Designing an antibody against a kiwifruit lipid-transfer protein

An arginine on a helix, next to a loop tyrosine, is the landmark of this site on non-specific lipid-transfer protein 2 from Actinidia deliciosa. The site also offers an aspartate and several nonpolar side chains. All structures and binding outcomes here are computed predictions, not measurements.

Target sequence: TVSCGQVDTALTPCLTYLTKGGTPSTQCCSGVRSLKSMTGTKVPDRQAACNCLKQAAARYQGIKDAAAALSQKCGVQLSVPISRSTDCSKIS

Starting antibody Fv: VH: QVQLQQWGAGLLKPSETLSLTCAVYGGSLRGYLGSWIRQPPGKGLEWIGEIFYNGVTNYNPSLKSRVTMSVDTSKNQFSLKVSSVTAADTAVYFCARGTFVTRAMDVWGKGTTVTVSS VL: QSVLTQPPSASGTPGQRVSISCSGSSSNIGEGYVWWYQQLPGTAPKLLIFEDDERPSGVPDRFSGSKSGTSASLAISGLRSEDEADYYCAADDFDEMALVFGTGTKVTVL

The two are predicted to dock like this:
């Protein structure tokens, strides 16, 4: 299944965008595409990624708003939210 | 192999400012965060806070009013200041490097003993 | 400030299984991951368990983690003299947006 280390590698280039806003870098958007790819095939992978992304929400108060816009700004549709409120056991 | 080295003054008088620095060797601070954790003699661990490589900070709410952290990515260093120290700030202070998503602190410094005289 | 509650001590003879509880709340253990750190005397803490039950490379499989509800547990099977150390659980508190450590458990090998 997807590990939080893999999620970390994918989202690390997005740190400045997620904490300071603005425009996601090319490297950040490549990471978002990688995140979509690792979560696109199996329910357990999506649930595992969901738990990792939920953990990120504990780190910085503003991440929710920036994360909500991330898919649109990178032109990538993610099936797994970056949100504290998500019940990861219900992700299908 | 990533290693952390830390330094700073170990003996302070009450009301002084504690200042510690942590340097990353064998790797980079870019894409990571730096954390500070302290341990009073005979007591448990207390998280002081963290600084992201882009300068954003997150501090323990109980210490926030006295804590300042900084980062210099060109030197691979991050620093801690604790103002207005008292005897309650006597502890071993550790730095650690962690990841953004899960805060897994797998690399730690060896600790700096700080004593605040009475 | 939130803390995670651990028993102050635990003990066993070589070969026994020792379990250490870690009690938190719905805003920390109940919502996110638990880490465990081992601290040998006079040294810095070492990451022992991450993501509730995963072991970093080099940590023997006789160390295992589990979580249920707002509590977590570290088990040491096949207890050895080198396991004599302090053990701390840790979790993020999502309300305080802070990392919280457990109160610590001293494991003694008899």
């Amino acid at each position: 299944t997807v590990s939080c280390g893999q999620v970390d590698t994918a989202l690390t280039p997005c740190l400045t965008y997620l904490t300071k806003g603005g425009t996601p870098s090319t490297q950040c958007c490549s990471g978002v595409r990688s995140l979509k790819s690792m979560t696109g095939t199996k329910v357990p992978d999506r649930q595992a990624a969901c738990n990792c992304l939920k953990q990120a929400a504990a780190r910085y108060q503003g991440i929710k708003d920036a994360a909500a816009a991330l898919s649109q700004k990178c032109g990538v549709q993610l099936s797994v939210p970056i949100s504290r409120s998500t019940d990861c056991s219900k992700i299908s | 192999q990533v290693q952390l080295q830390q330094w700073g003054a170990g003996l302070l008088k009450p009301s002084e400012t504690l200042s510690l620095t942590c340097a990353v060797y064998g790797g980079s601070l870019r894409g990571y965060l730096g954390s500070w954790i302290r341990q009073p003699p005979g007591k448990g661990l207390e998280w002081i806070g963290e600084i992201f490589y882009n300068g954003v900070t997150n501090y323990n709410p109980s210490l926030k009013s006295r804590v300042t952290m900084s980062v210099d990515t060109s030197k691979n260093q991050f620093s801690l200041k604790v103002s207005s120290v008292t005897a309650a700030d006597t502890a071993v202070y550790f730095c650690a490097r962690g990841t953004f998503v899960t805060r897994a602190m797998d690399v730690w410094g060896k600790g700096t003993t700080v004593t605040v005289s009475s | 400030q939130s803390v995670l509650t651990q028993p102050p001590s635990a003990s066993g003879t070589p070969g026994q299984r020792v379990s250490i509880s870690c009690s938190g709340s719905s805003s920390n253990i109940g919502e996110g991951y638990v880490w465990w750190y081992q601290q040998l005397p006079g040294t810095a803490p070492k990451l022992l368990i991450f993501e509730d039950d995963e072991r970093p490379s080099g940590v023997p499989d006789r160390f295992s983690g589990s979580k249920s509800g707002t509590s977590a547990s570290l088990a040491i099977s096949g207890l050895r003299s080198e396991d004599e150390a302090d053990y701390y659980c840790a979790a993020d508190d999502f309300d305080e947006m802070a990392l919280v450590f457990g109160t610590g458990t001293k494991v003694t090998v008899l």

HC and LC mark the antibody's heavy and light chains, and residues without a prefix belong to the target. Numbering runs sequentially along each chain rather than by an antibody scheme. Each variant is made from, and compared with, the baseline: the best design so far.

Variant 1. What happens with HC N54F, HC T99G, LC F94W and LC M97Y together? Prediction: the ranking is about the same, and the starting design remains the baseline. HC F54 trades hydrogen bonds to T19 and K20 for packing against L15, T16 and T19, while HC G99 gives up a hydrogen bond to D8. LC W94 keeps the old contacts, and LC Y97 adds a hydrogen bond to R84. These gains and losses may cancel.

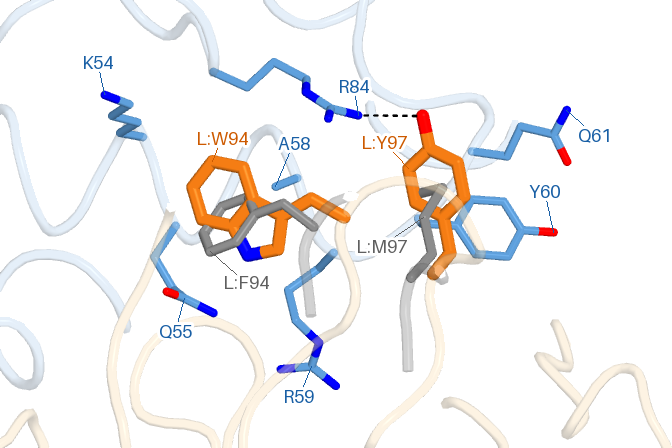
LC F94W and LC M97Y near A58, Y60, Q61 and R84, with old side chains gray, new ones orange and target residues blue. Throughout, dashed lines are the polar contacts of just the one model drawn; the text follows the consensus of the predictions, so the two can differ.

Variant 2. What does HC N54F do alone? Prediction: it ranks worse and is dropped. In CDR-H2, the asparagine hydrogen-bonds to T19 and, through its backbone, to K20. The ring instead lies against L15, T16 and T19, and HC Y53 loses touch with L15. In this setting, the new packing apparently fails to repay the lost contacts.

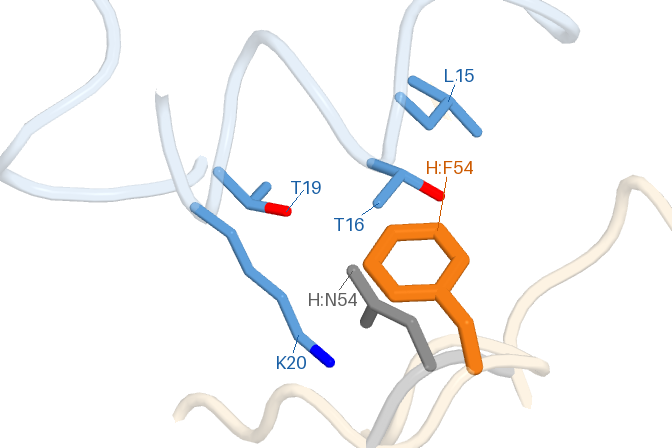
HC N54F beside L15, T16, T19 and K20.

Variant 3. What does LC M97Y do alone? Prediction: it ranks better and becomes the baseline. This CDR-L3 position touches A58, Y60 and Q61 before and after, so a broad, rigid ring may simply fit that surface better than flexible methionine. Elsewhere, HC V101 gains contact with A56, and R59 switches its salt bridge from HC E50 to LC D92.

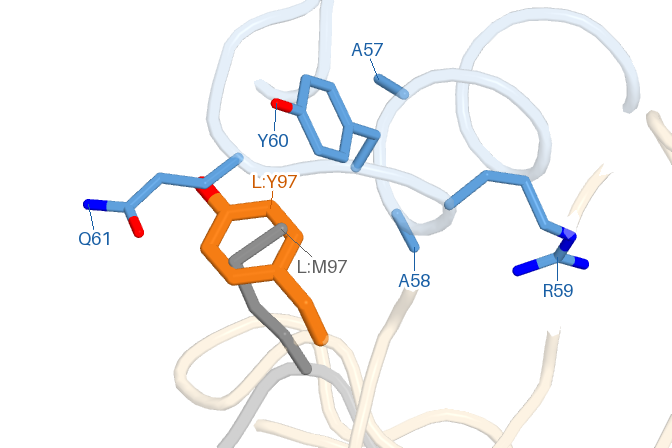
LC M97Y beside A58, Y60 and Q61.

Variant 4. How do HC N54F, HC T99L, HC T102R and LC E31K fare? Prediction: there is little change, and the baseline stays. HC F54 replaces side-chain hydrogen bonds to T16 and T19 with packing. HC L99 touches D8 without threonine's hydrogen bond, while HC R102 leaves C4 and bonds to D8 through its backbone. LC K31 loses the R84 salt bridge and meets K54. New bonds from HC E50 to R59 and Y60 may offset the losses.

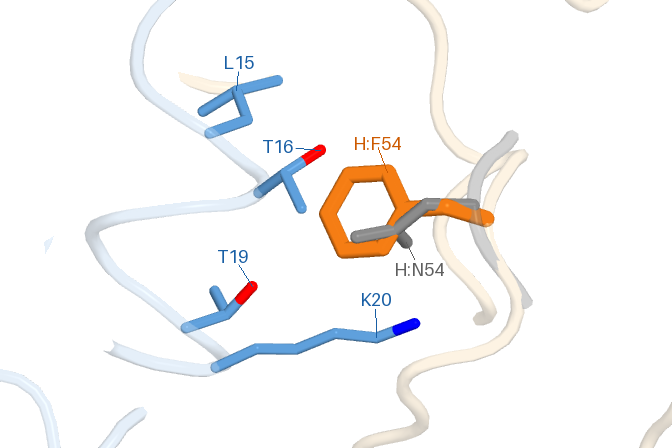
HC N54F with L15, T16, T19 and K20.

Variant 5. What follows when LC Y33F removes a hydroxyl from CDR-L1? Prediction: the variant ranks about level and is not kept. Either ring rests against C4, N51 and Q55, and the backbone hydrogen bond to Q55 survives. The hydroxyl therefore seems to contribute little.

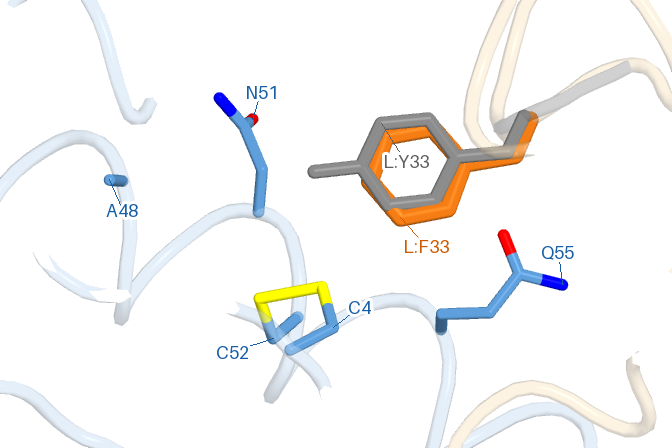
LC Y33F beside C4, N51 and Q55.

Variant 6. What if HC L33V accompanies LC Y33F? Prediction: the pair brings a slight gain, and both enter the baseline. LC F33 again keeps its contacts, while HC V33 in CDR-H1, like the leucine before it, only grazes R59. The R59 salt bridge returns from LC D92 to HC E50. Comparison with variant 5 points to the valine or the pairing, but the direct contacts do not explain the gain.

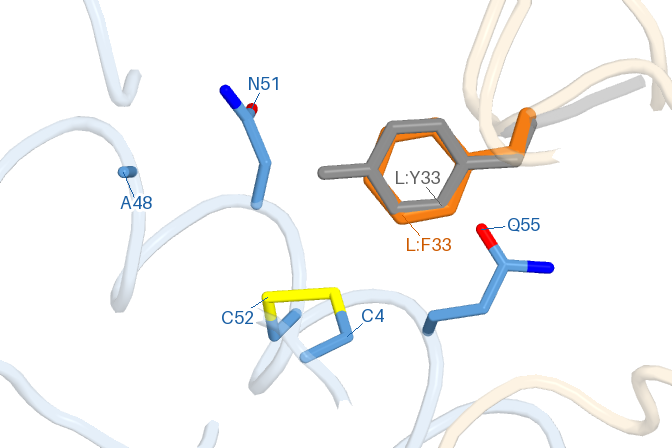
LC Y33F with C4, N51, C52 and Q55.

Variant 7. What comes of HC F52L, HC N54F, HC T99K and HC T102K? Prediction: this is expected to be a stronger binder, and all four are carried forward. HC L52 keeps only Y60 from the old ring's contacts with L15, T19, R59 and Y60. HC F54 gives up its hydrogen bonds and covers L15, T16 and K20. In CDR-H3, HC K99 touches D8 without the former hydrogen bond, and HC K102 exchanges C4 packing for a backbone bond to D8. The smaller HC L52 may make room for a ring that ranks worse alone, and the lysines may suit acidic D8, although no salt bridge appears. No single mutation can take the credit.

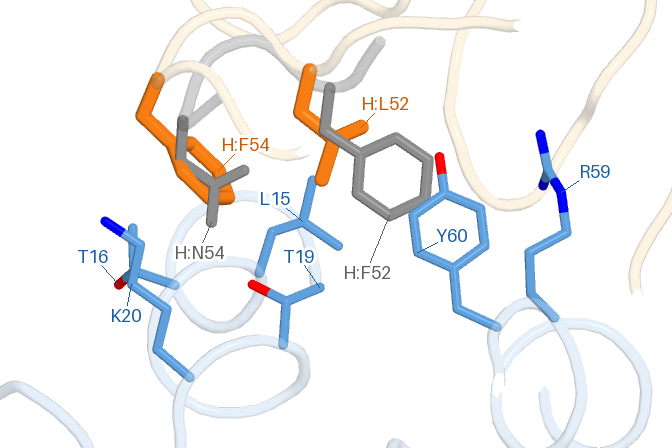
HC N54F and HC F52L near L15, T16, K20 and Y60.

Variant 8. Where do HC K99G, LC G32S, LC E54K and LC F94W lead? Prediction: the ranking hardly moves, so none is kept. HC G99 loses most of its contact with D8, while LC W94 adds K54 to the existing Q55, A58 and R84 contacts. LC position 32 still only brushes Q55, and LC position 54 has no lasting target contact either way.

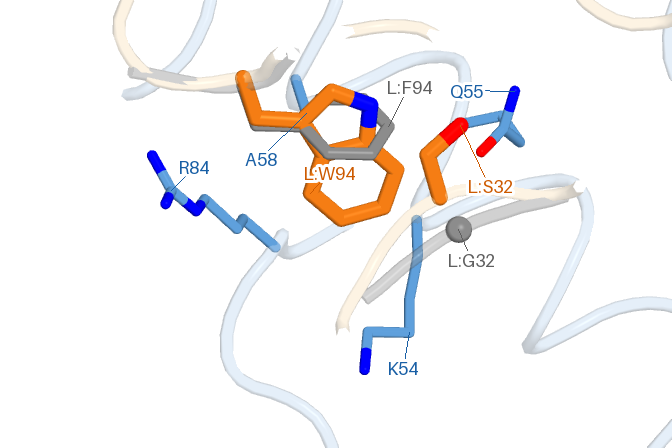
LC F94W and LC G32S near K54, Q55, A58 and R84.

Variant 9. How does the site respond to HC E50F with HC V56Y? Prediction: the pair ranks worse and is set aside. HC F50 touches R59 and Y60 but cannot reproduce glutamate's salt bridge to the first or hydrogen bond to the second. HC Y56 loses K20 and bonds to the backbone of Q61. Leaving R59 without its acidic partner is a plausible cost, though the two mutations are not separated here.

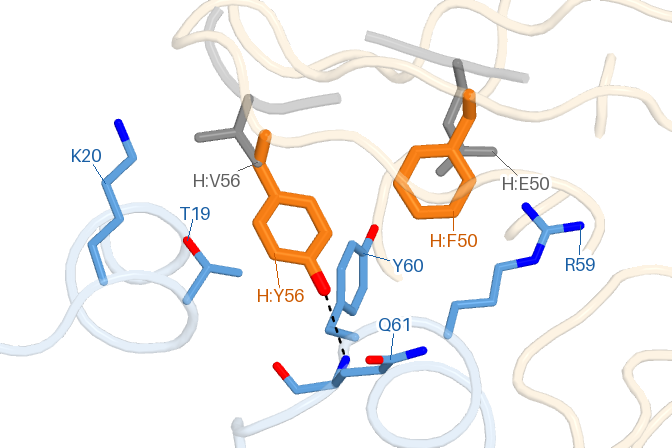
HC V56Y and HC E50F near T19, R59, Y60 and Q61.

Variant 10. What is the effect of HC V56F? Prediction: it is roughly a tie, and the baseline holds. Like valine, the ring touches T19 and Y60, but it loses K20. This CDR-H2 position appears to accept extra bulk without benefit, which hints that HC E50F is the costlier mutation in variant 9.

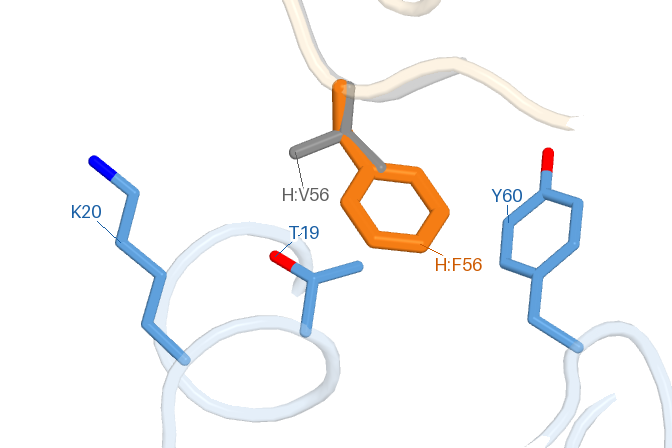
HC V56F beside T19, K20 and Y60.

Variant 11. Does HC L52I make a difference? Prediction: it ranks about the same, and leucine stays. Both isomers lean against Y60, with no contact changes elsewhere. Where this nonpolar side chain branches seems unimportant.

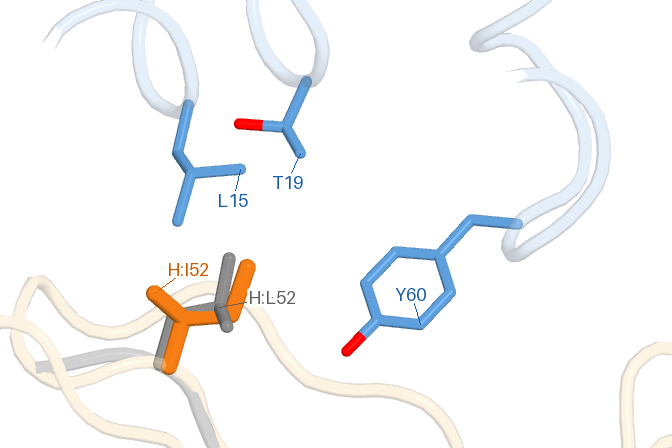
HC L52I beside L15, T19 and Y60.

Variant 12. What happens with HC F54W, HC F100D, HC V101E and LC Y97M? Prediction: a far weaker binder is expected, and the baseline stays. No reliable binding arrangement emerges, so new contacts cannot be read. In the baseline, HC F100 lies against L15, A56, R59 and Y60, and HC V101 against C4, V7, D8 and C52. Burying acids there, close to D8, is probably costly, but the other two mutations may share the blame.

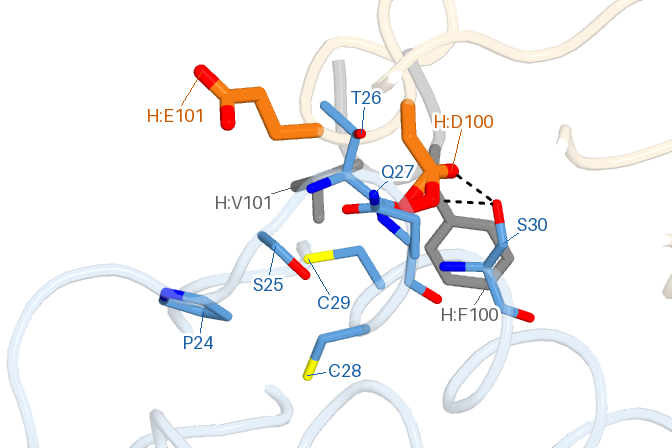
HC F100D and HC V101E, with the old binder laid onto the new pose near target residues P24 to S30.

Variant 13. How do HC V101H, HC K102Y, LC E31Q and LC Y97Q fare? Prediction: they rank far worse and are discarded. HC H101 gains hydrogen bonds to C4, D8 and A56 but loses valine's packing with V7 and C52. HC Y102 trades the backbone bond to D8 for contact with C4. LC Q31 forfeits the R84 salt bridge, and LC Q97 leaves Y60 while bonding to the backbone of R59. The added hydrogen bonds apparently cannot replace the lost packing and charge pairing.

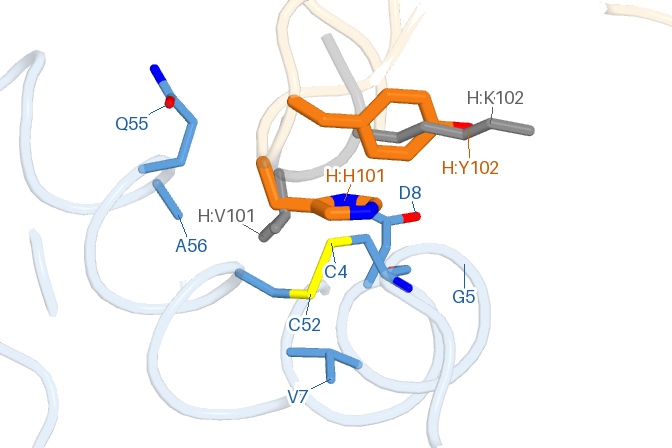
HC V101H and HC K102Y near C4, V7, D8, C52 and A56.

Variant 14. What does HC E50Y do alone? Prediction: it is a loss, so glutamate stays. Tyrosine bonds to the backbone of R59 but gives up the salt bridge and the Y60 contacts. HC L52, HC N58 and HC F100 also lose their packing with Y60. As in variant 9, a neutral ring seems a poor substitute for the acid.

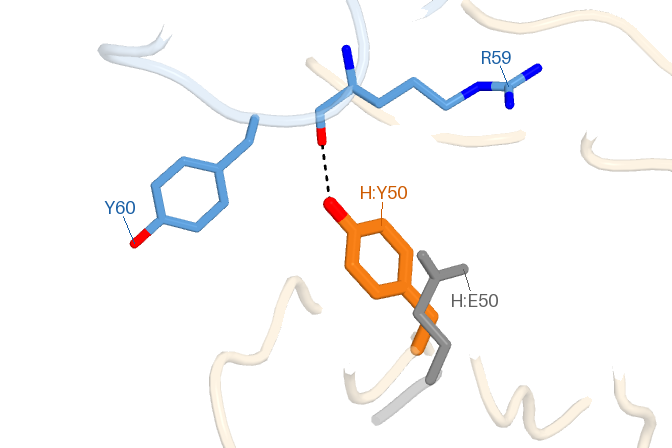
HC E50Y beside R59 and Y60.

Variant 15. What comes of HC Y53T, HC V101H, HC R103Q and LC Y97L? Prediction: the loss is large, and none is retained. The antibody cannot be placed on the target with confidence. In the baseline, HC Y53 only skims T12, and HC R103 touches R59 despite their like charges. Any relief of that repulsion may be outweighed by disturbing HC V101 at V7 and C52, or LC Y97 at Y60 and Q61.

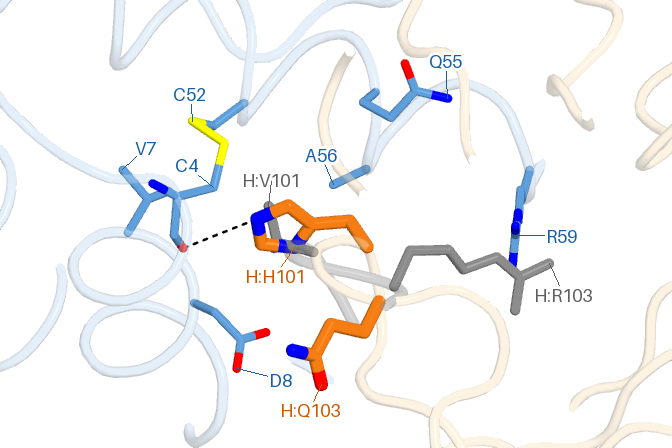
HC V101H and HC R103Q near V7, D8, C52 and R59.

Variant 16. Where do HC R30S, HC L52F, HC K102T and LC Y97M lead? Prediction: the variant ranks far worse, leaving the baseline unchanged. HC position 30 makes no stable target contact either way. HC F52 touches L15 instead of Y60, and HC E50 also loses Y60. HC T102 keeps the D8 bond and adds C4, while LC M97 keeps Y60 and Q61 and adds R59. Restoring HC F52 beside HC F54 recalls variant 2, but the contacts only partly explain so large a drop.

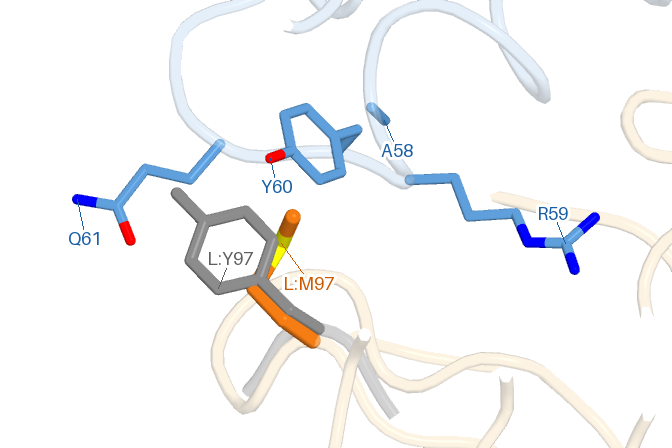
LC Y97M beside A58, R59, Y60 and Q61.

The best design overall is variant 7, which ranks far better than the start and has a confidently predicted interface. It carries HC L33V, HC F52L, HC N54F, HC T99K, HC T102K, LC Y33F and LC M97Y.

Final sequence: VH: QVQLQQWGAGLLKPSETLSLTCAVYGGSLRGYVGSWIRQPPGKGLEWIGEILYFGVTNYNPSLKSRVTMSVDTSKNQFSLKVSSVTAADTAVYFCARGKFVKRAMDVWGKGTTVTVSS VL: QSVLTQPPSASGTPGQRVSISCSGSSSNIGEGFVWWYQQLPGTAPKLLIFEDDERPSGVPDRFSGSKSGTSASLAISGLRSEDEADYYCAADDFDEYALVFGTGTKVTVL

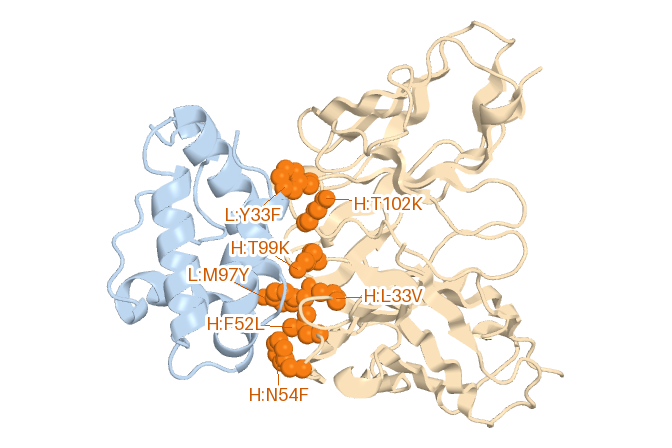
The final complex, with the target pale blue, the binder pale orange and side chains that differ from the start as orange spheres.

What does this target want from a binder? The predictions favor a nonpolar CDR-H3 tip, with HC F100 against L15 and Y60, compact HC V101 against V7 and C52, and backbone hydrogen bonds to D8. Acids meet the target's arginines: HC E50 at R59, and LC E31 and LC D95 at R84. Tyrosine at LC position 97, over Y60 and Q61, is the clearest single predicted gain. A ring at HC position 54 is favored in combination with leucine or isoleucine at HC position 52 and lysines at HC positions 99 and 102.

There is latitude for phenylalanine or tyrosine at LC position 33, and valine or phenylalanine at HC position 56. The predictions argue against aromatic replacements for HC E50. They also discourage charged or polar side chains at HC positions 100 and 101 and the removal of LC Y97, although those large losses all come from combined mutations.